# Substitutions in a minibinder against a bacterial restriction enzyme R protein domain

The target is a bacterial Type I restriction enzyme R protein N-terminal domain-containing protein: MRKLNLPAYDFRHRTEGEMTLVLDVYRKRFVKLTPEEEVRQRFARYLVEEKGFPASLIMTEYSLKLNKLTRRCDILVHKPAGHPALLVECKAPEVSISQASFDQVARYNLAFRVRYLIVTNGLKHYCCQLDFETEKISFLSEIPAYADLLTI

The starting design is a 63-residue minibinder: MEKTEDEIFEELLEEARRKAREAMEEIRRRGGGEDTEDLAMMLMFFKAVAAVLEFLRKLRRRR

The predicted pose of the binder on its target:
Amino acid sequence: MRKLNLPAYDFRHRTEGEMTLVLDVYRKRFVKLTPEEEVRQRFARYLVEEKGFPASLIMTEYSLKLNKLTRRCDILVHKPAGHPALLVECKAPEVSISQASFDQVARYNLAFRVRYLIVTNGLKHYCCQLDFETEKISFLSEIPAYADLLTI
Amino acid sequence: MEKTEDEIFEELLEEARRKAREAMEEIRRRGGGEDTEDLAMMLMFFKAVAAVLEFLRKLRRRR
């Protein structure tokens, strides 16, 4: 795949031996640049640049312990009060989105209890909203703006 | 009167099931095809949500 369905952004790269790294400003370190990592970095940047998300409220590769299990999500976004609001599962562009992809993100939501779930492979992006107050579930045509997360 | 978490999850389970049925019916109504790909993804997403909520319900009932 030559292009993602996400804007092209400038990223800092570094070479260490034969390995290419990219700066992750959320983890504040260089990480190995894989096809999945490119999707993760570009999608997080898309949220900041195009949807108004504060970079300081975005976590990449965030780990949470649930009982005795450790769960890690690709991107987690908090509201200013610290409550999790949005979860993204990232796949490499070569990976077809399947039932297993949606099952995975839904299972992670057992721990995070967010209102917005996103699955993306960088080419297609799918977003579901779970509204716990109105008890409705919606499939959204657009990725929400950060302001949409704050209306609750 | 506030709803409990269990009551909210039961309503969300019924909502997810309803949405999955609606997506499935619409796919069938269109006979499949390229314009039903997003409906299929919607169906998969709603089924995933329902499955997780069913799992939680089973845990509650076994306790």
């Amino acid at each position: 795949m030559r292009k993602l369905n996400l804007p092209a952004y400038d990223f800092r790269h570094r070479t260490e031996g034969e390995m290419t790294l990219v700066l992750d400003v959320y983890r504040k370190r260089f990480v190995k640049l894989t096809p999945e990592e490119e999707v993760r970095q570009r999608f997080a940047r898309y949220l900041v640049e195009e949807k108004g998300f504060p970079a300081s409220l975005i976590m990449t590769e965030y780990s949470l312990k649930l009982n005795k299990l450790t769960r890690r999500c690709d991107i987690l976004v908090h509201k200013p009060a610290g409550h999790p609001a949005l979860l993204v599962e990232c796949k490499a562009p070569e990976v077809s989105i399947s039932q297993a992809s949606f099952d995975q993100v839904a299972r992670y939501n057992l721990a995070f209890r967010v209102r917005y779930l996103i699955v993306t492979n960088g080419l297609k992006h799918y977003c579901c909203q779970l509204d716990f107050e109105t008890e409705k579930i919606s499939f959204l045509s657009e990725i929400p703006a950060y302001a949409d997360l704050l209306t609750i | 009167m506030e709803k409990t978490e269990d009551e909210i999850f039961e309503e969300l389970l019924e909502e997810a099931r309803r949405k999955a049925r609606e997506a499935m019916e619409e796919i069938r109504r269109r006979g499949g095809g390229e314009d039903t790909e997003d409906l299929a993804m919607m169906l998969m997403f709603f089924k995933a949500v329902a499955a997780v909520l069913e799992f939680l319900r089973k845990l509650r009932r076994r306790r």

The site combines a target helix, carrying Q99, F102, A106 and L110, with strands and loops carrying Y126, F132, E135, I137 and F139. Binder helix 1 runs along the stretch from F132 to I137, while helix 2 lies against the target helix and neighbouring strands. Throughout, residues numbered up to 63 are the binder's, and higher numbers are the target's.

Every structure and outcome here is computed; none is measured.

## E5P

Q: Binder E5, early in helix 1, forms a salt bridge with target R113. Is the E5P variant a stronger binder than the starting design?

A: No, it is predicted to be weaker, and the starting design stays. P5 makes no lasting contact with the target. Proline is often tolerated at the start of a helix, so the lost charge pair may be the cause.

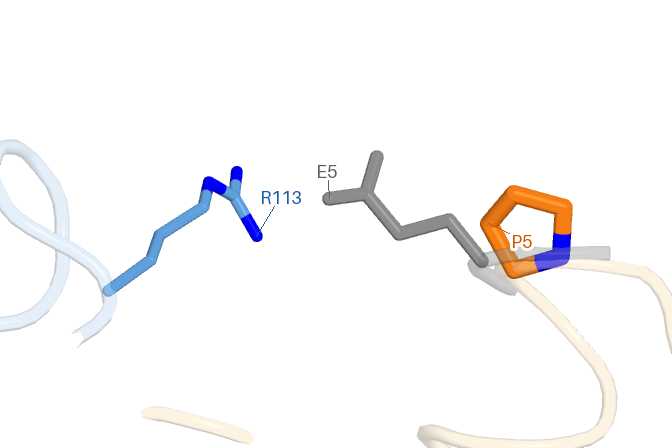
E5P beside target R113, with the old side chain gray, the new one orange and the target blue. Only one of the repeated predictions is pictured each time, with dashes for its possible hydrogen bonds; a bond that most other predictions lack is treated as absent in the text.

## M44E

Q: M44, in helix 2, rests against target S98, Q99 and F102, and its backbone hydrogen-bonds to Q99. Does M44E improve binding?

A: No, the prediction is a severe regression, and the variant is dropped. It cannot be placed reliably on the target. Burying a carboxylate against the F102 ring is probably costly.

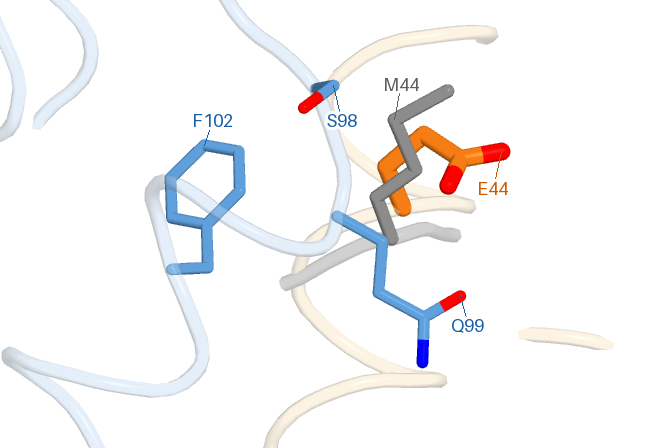
M44E with target S98, Q99 and F102.

## E11K/K47R

Q: E11, in helix 1, lies against the similarly charged target E135, while K47, in helix 2, only grazes Q99. Evaluate E11K/K47R: better binder, worse binder, or equivalent?

A: A better binder, as modelled, and now the best design so far. K11 still lies against E135, and R47 still grazes Q99. Relief of charge repulsion is a plausible reason, although neither substitution is tested alone.

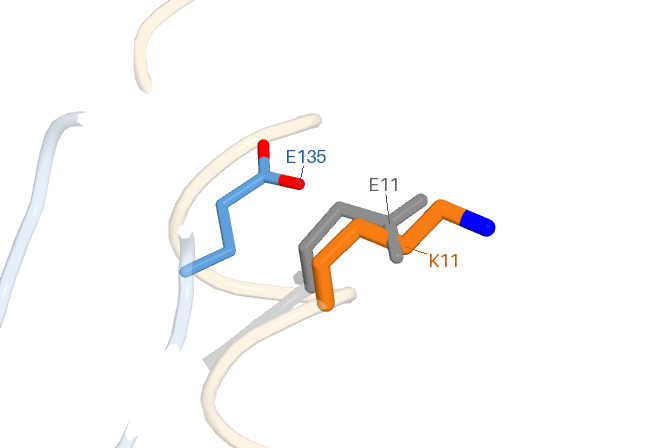
E11K with target E135.

## A51G

Q: A51, in helix 2, has no persistent target contact. If the best design so far acquires A51G, which way would binding move?

A: Probably nowhere; predicted binding stays flat, and A51 remains. G51 does not engage the target either, and this helix seems to tolerate glycine's extra flexibility.

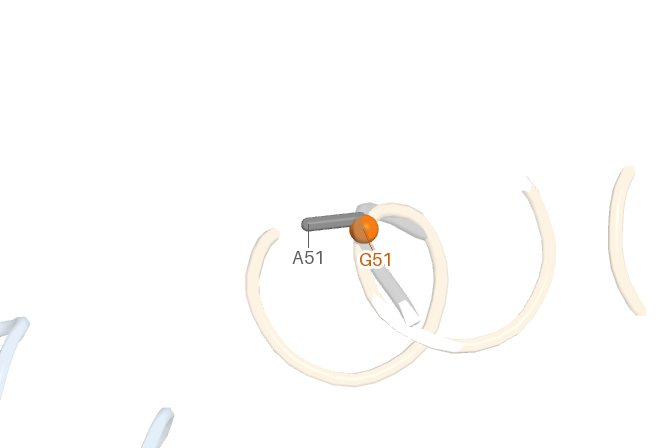
A51G, with no target residue near enough to draw.

## I8V

Q: I8, in helix 1, leans on target F132. Should I prioritize I8V when choosing which binders to make?

A: There is no particular reason to; computed binding is unchanged, and I8 stays. V8 also reaches F132, so a slightly smaller branched side chain appears sufficient.

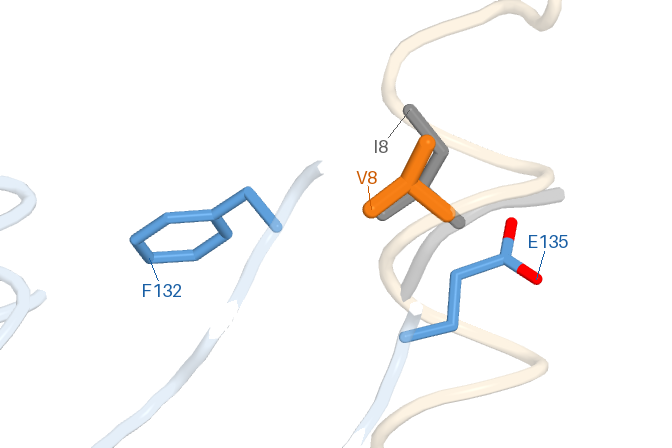
I8V with target F132 and E135.

## K11N

Q: K11 sits against target E135. After K11N, does the binder hold the target more or less tightly?

A: Apparently neither, by the prediction, so K11 is retained. N11 keeps the contact and hydrogen-bonds to E135. Since a neutral side chain does as well, a positive charge seems unnecessary here.

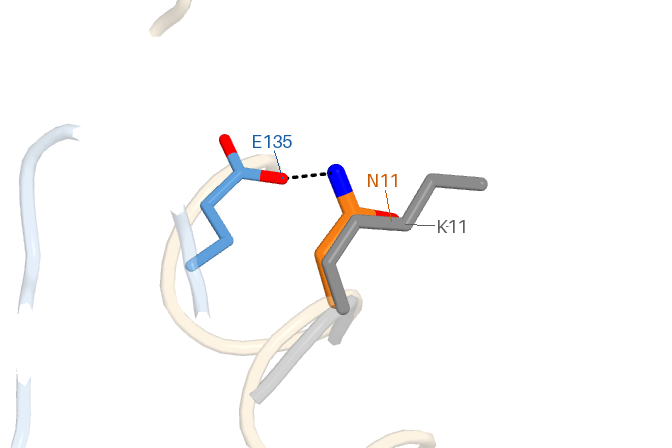
K11N with target E135.

## L56K

Q: L56, late in helix 2, touches target L110. Is the L56K variant a stronger binder than the best design so far?

A: Yes, it is predicted to be stronger, and L56K is carried forward. K56 still lies against L110 and adds a hydrogen bond to its backbone, while binder V49 loses its close packing with L130. Lysine probably suits this spot because its carbon chain can cover the leucine while its amino group reaches a carbonyl.

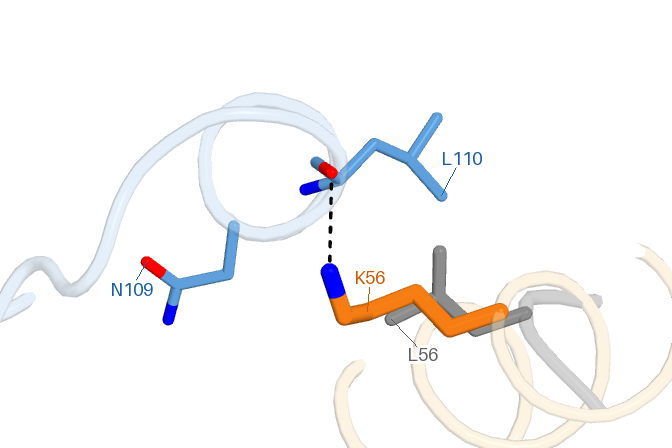
L56K with target N109 and L110.

## E7T

Q: E7, in helix 1, only brushes target E135. Does E7T represent an improvement in binding?

A: No; modelled binding is neither better nor worse, and E7 stays. T7 has no consistent target contact, and binder K3 stops packing against E135. These peripheral contacts seem to count for little.

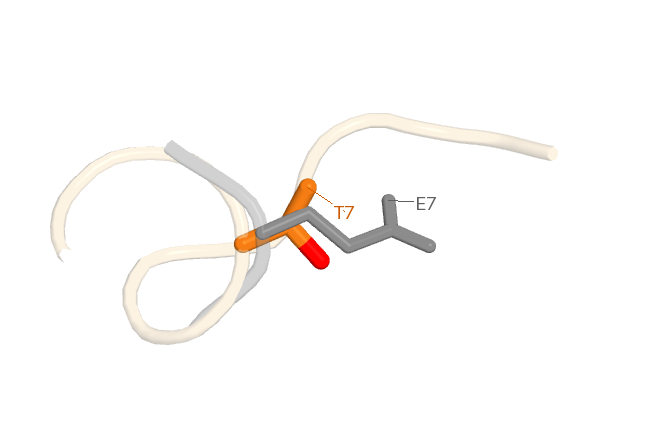
E7T, with no target residue close enough to show.

## M41W/M44W

Q: In helix 2, M41 contacts target I97, F102 and Y126, and M44 contacts S98, Q99 and F102. Is M41W/M44W a better, worse or equivalent binder?

A: A far worse binder in the prediction, so both methionines stay. W41 keeps the old partners and adds V119 and N121; W44 trades S98 for I97 and keeps the backbone hydrogen bond to Q99. Binder E37 now meets K124 and D38 hydrogen-bonds to Y126, while F45 loses V105 and C127. The contacts alone do not explain so large a drop. The bulky rings may disturb the seating of helix 2, but neither can be singled out.

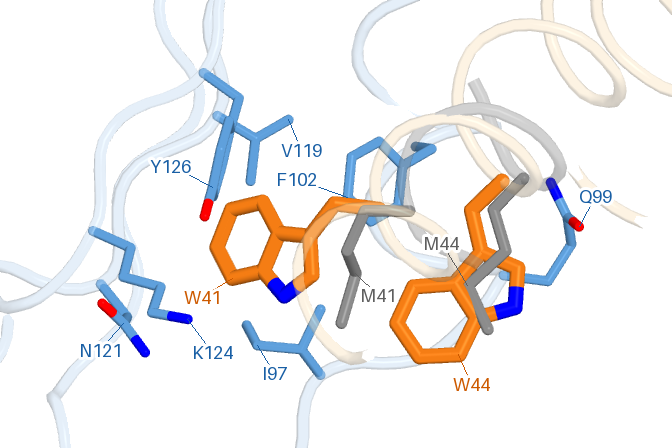
M41W/M44W with target I97, Q99, F102, V119, N121, K124 and Y126.

## F9Y

Q: F9, in helix 1, sits against target F132. Supposing the design acquires F9Y, where would binding go?

A: Most likely nowhere; it is computed to stay level, and F9 is kept. Y9 preserves the aromatic contact with F132, and its hydroxyl apparently adds little.

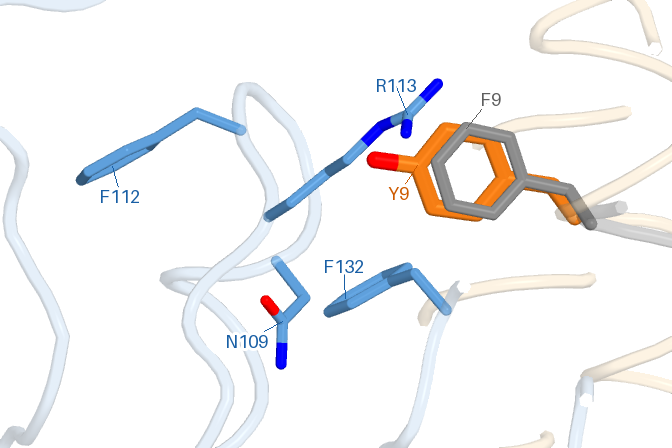
F9Y with target N109, F112, R113 and F132.

## E15Y/K56I

Q: E15, in helix 1, lies along target K136 and I137, while K56 touches L110 and hydrogen-bonds to its backbone. Should I prioritize E15Y/K56I?

A: No, deprioritize it; predicted binding falls sharply, and neither substitution is kept. No dependable bound arrangement emerges. Isoleucine's side chain cannot donate the hydrogen bond, and tyrosine replaces a negative charge near K136 with a large ring. Either or both could be responsible.

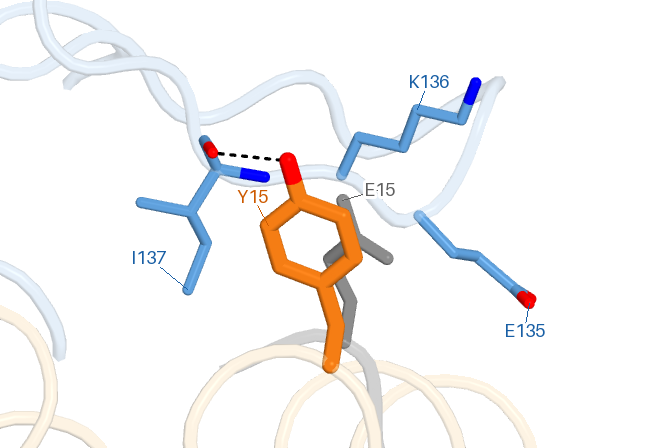
E15Y with target E135, K136 and I137.

## E7K

Q: E7 is at the very edge of contact with target E135. After E7K, is binding tighter or looser?

A: Neither, it seems; expected binding is unchanged, and E7 remains. K7 only skims E135. Binder I8 gains contact with E135, while K3 loses both its packing and its salt bridge there. An opposite charge this loosely engaged apparently brings no net benefit.

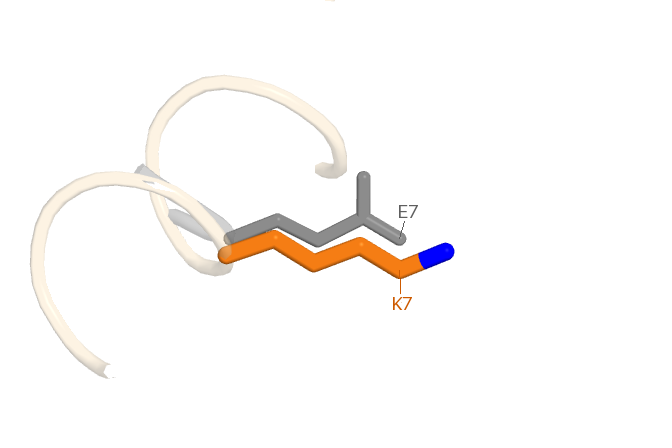
E7K, with no target residue within drawing distance.

## M44H/V49K

Q: M44 covers target S98, Q99 and F102. Further along helix 2, V49 lightly touches A106, L117, C128, L130 and I137. Does M44H/V49K bind more strongly than the best design so far?

A: No, it is predicted to be much weaker and is discarded. Its position on the target is too uncertain to assign contacts. K49 would put a charge in nonpolar surroundings, and H44 is more polar and less pliable than methionine, but their effects cannot be separated.

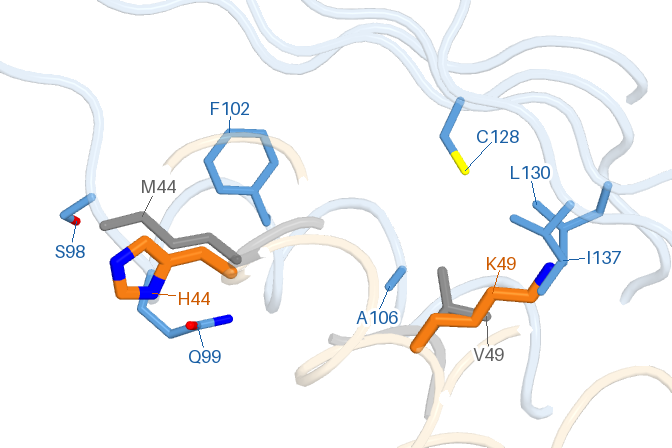
M44H/V49K laid onto the earlier design's pose, with target S98, Q99, F102, A106, C128, L130 and I137.

## F45M

Q: F45, in helix 2, nestles among target F102, V105, L117, Y126, C127, C128 and F139. Is F45M an improvement in binding?

A: Yes, a predicted improvement, and it joins the best design so far. M45 keeps F102, L117, C128 and F139 but gives up V105, Y126 and C127. The contacts do not explain the gain; perhaps a flexible hydrophobic chain fits this pocket with less strain than a rigid ring.

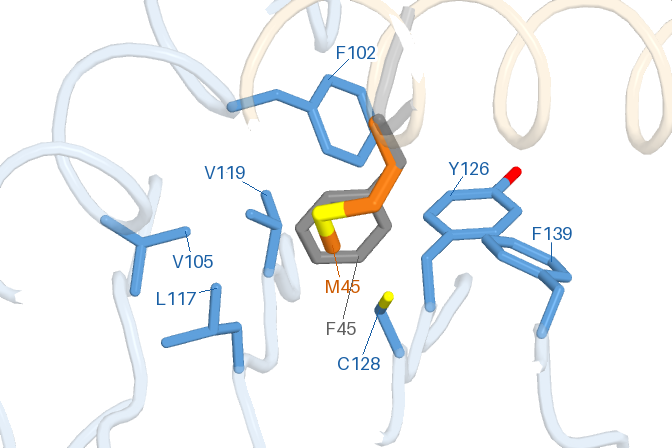
F45M with target F102, V105, L117, V119, Y126, C128 and F139.

## V52S

Q: V52, in helix 2, meets A106, N109 and L110 on the target helix. Evaluate V52S: better, worse, or equivalent?

A: A worse binder, as computed, so V52 stays. S52 keeps A106 and L110 but loses N109, and K56 loses its hydrogen bond to L110. An E5 salt bridge to R113 and contacts from F9 to R113 and V49 to L130 do not compensate. Small, polar serine probably covers this largely nonpolar patch poorly.

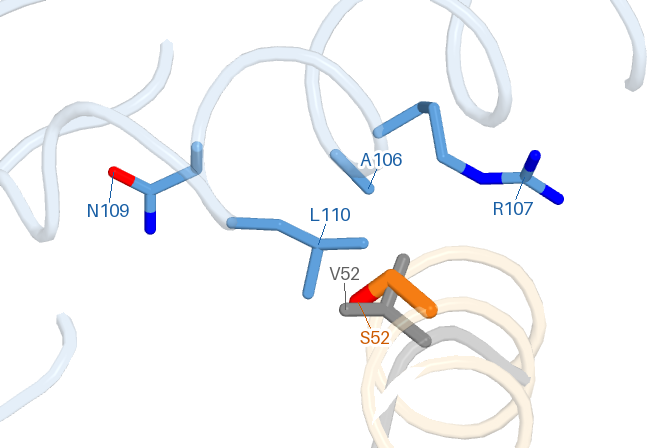
V52S with target A106, R107, N109 and L110.

## A48F

Q: A48, in helix 2, contacts target F102 and D103. If the design acquires A48F, in which direction would binding move?

A: Steeply downward, according to the prediction, and A48 is retained. The variant yields no convincing complex. The binder and target helices probably approach too closely here to admit a phenyl ring.

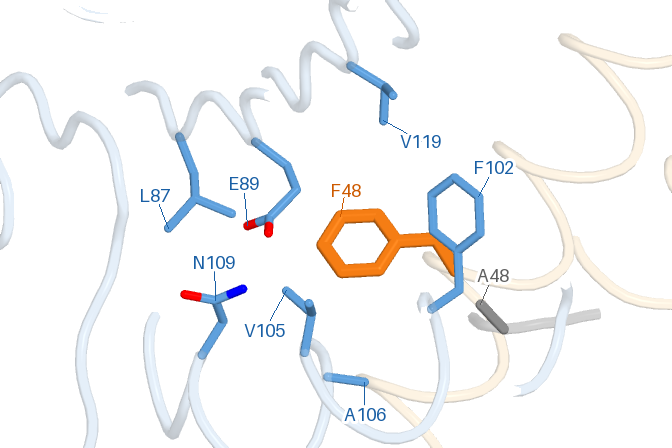
A48F with target L87, E89, F102, V105, A106, N109 and V119.

## I8A

Q: I8 rests on the ring of target F132. Does I8A deserve priority among the binders to make?

A: No; modelled binding falls, and I8 stays. A8 touches E135 instead of F132. K3 loses its packing and salt bridge with E135, and K56 its hydrogen bond, although E5 pairs with R113 and L12 reaches K136. Given that valine is tolerated, alanine is probably just too short to reach F132.

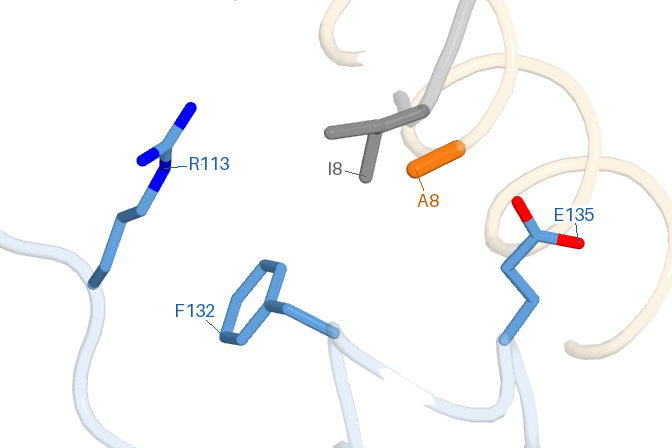
I8A with target R113, F132 and E135.

## The final design and what the target wants

The overall best design carries E11K/F45M/K47R/L56K and is predicted to bind far better than the start, with a confidently modelled interface: MEKTEDEIFEKLLEEARRKAREAMEEIRRRGGGEDTEDLAMMLMMFRAVAAVLEFKRKLRRRR

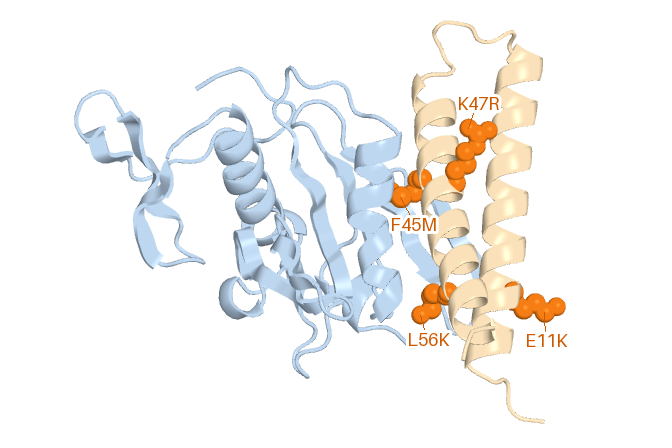
The final complex, with the target pale blue, the binder pale orange and the side chains of E11K/F45M/K47R/L56K as orange spheres.

The predictions favor a hydrophobic face on helix 2 with carefully sized side chains. Binder M41, M44 and M45 gather around target F102, with methionine preferred to phenylalanine at 45. Position 48 suits a small residue such as alanine, and 52 a nonpolar one such as valine. At 56, lysine offers both packing and a hydrogen bond to the backbone of target L110.

On helix 1, they favor isoleucine or valine at 8 and accept either phenylalanine or tyrosine at 9, all against target F132. Lysine and asparagine serve equally at 11, facing E135. Positions 7 and 51 tolerate the substitutions tried. Binder L12, M42, F46 and F55 add hydrophobic contacts but are never varied.

The predictions argue against proline at 5, alanine at 8, glutamate at 44, a large ring at 48 and serine at 52. M41W/M44W, M44H/V49K and E15Y/K56I are disfavored as pairs. Overall, they reward side chains that match the space and polarity of the site more than side chains that simply touch more of it.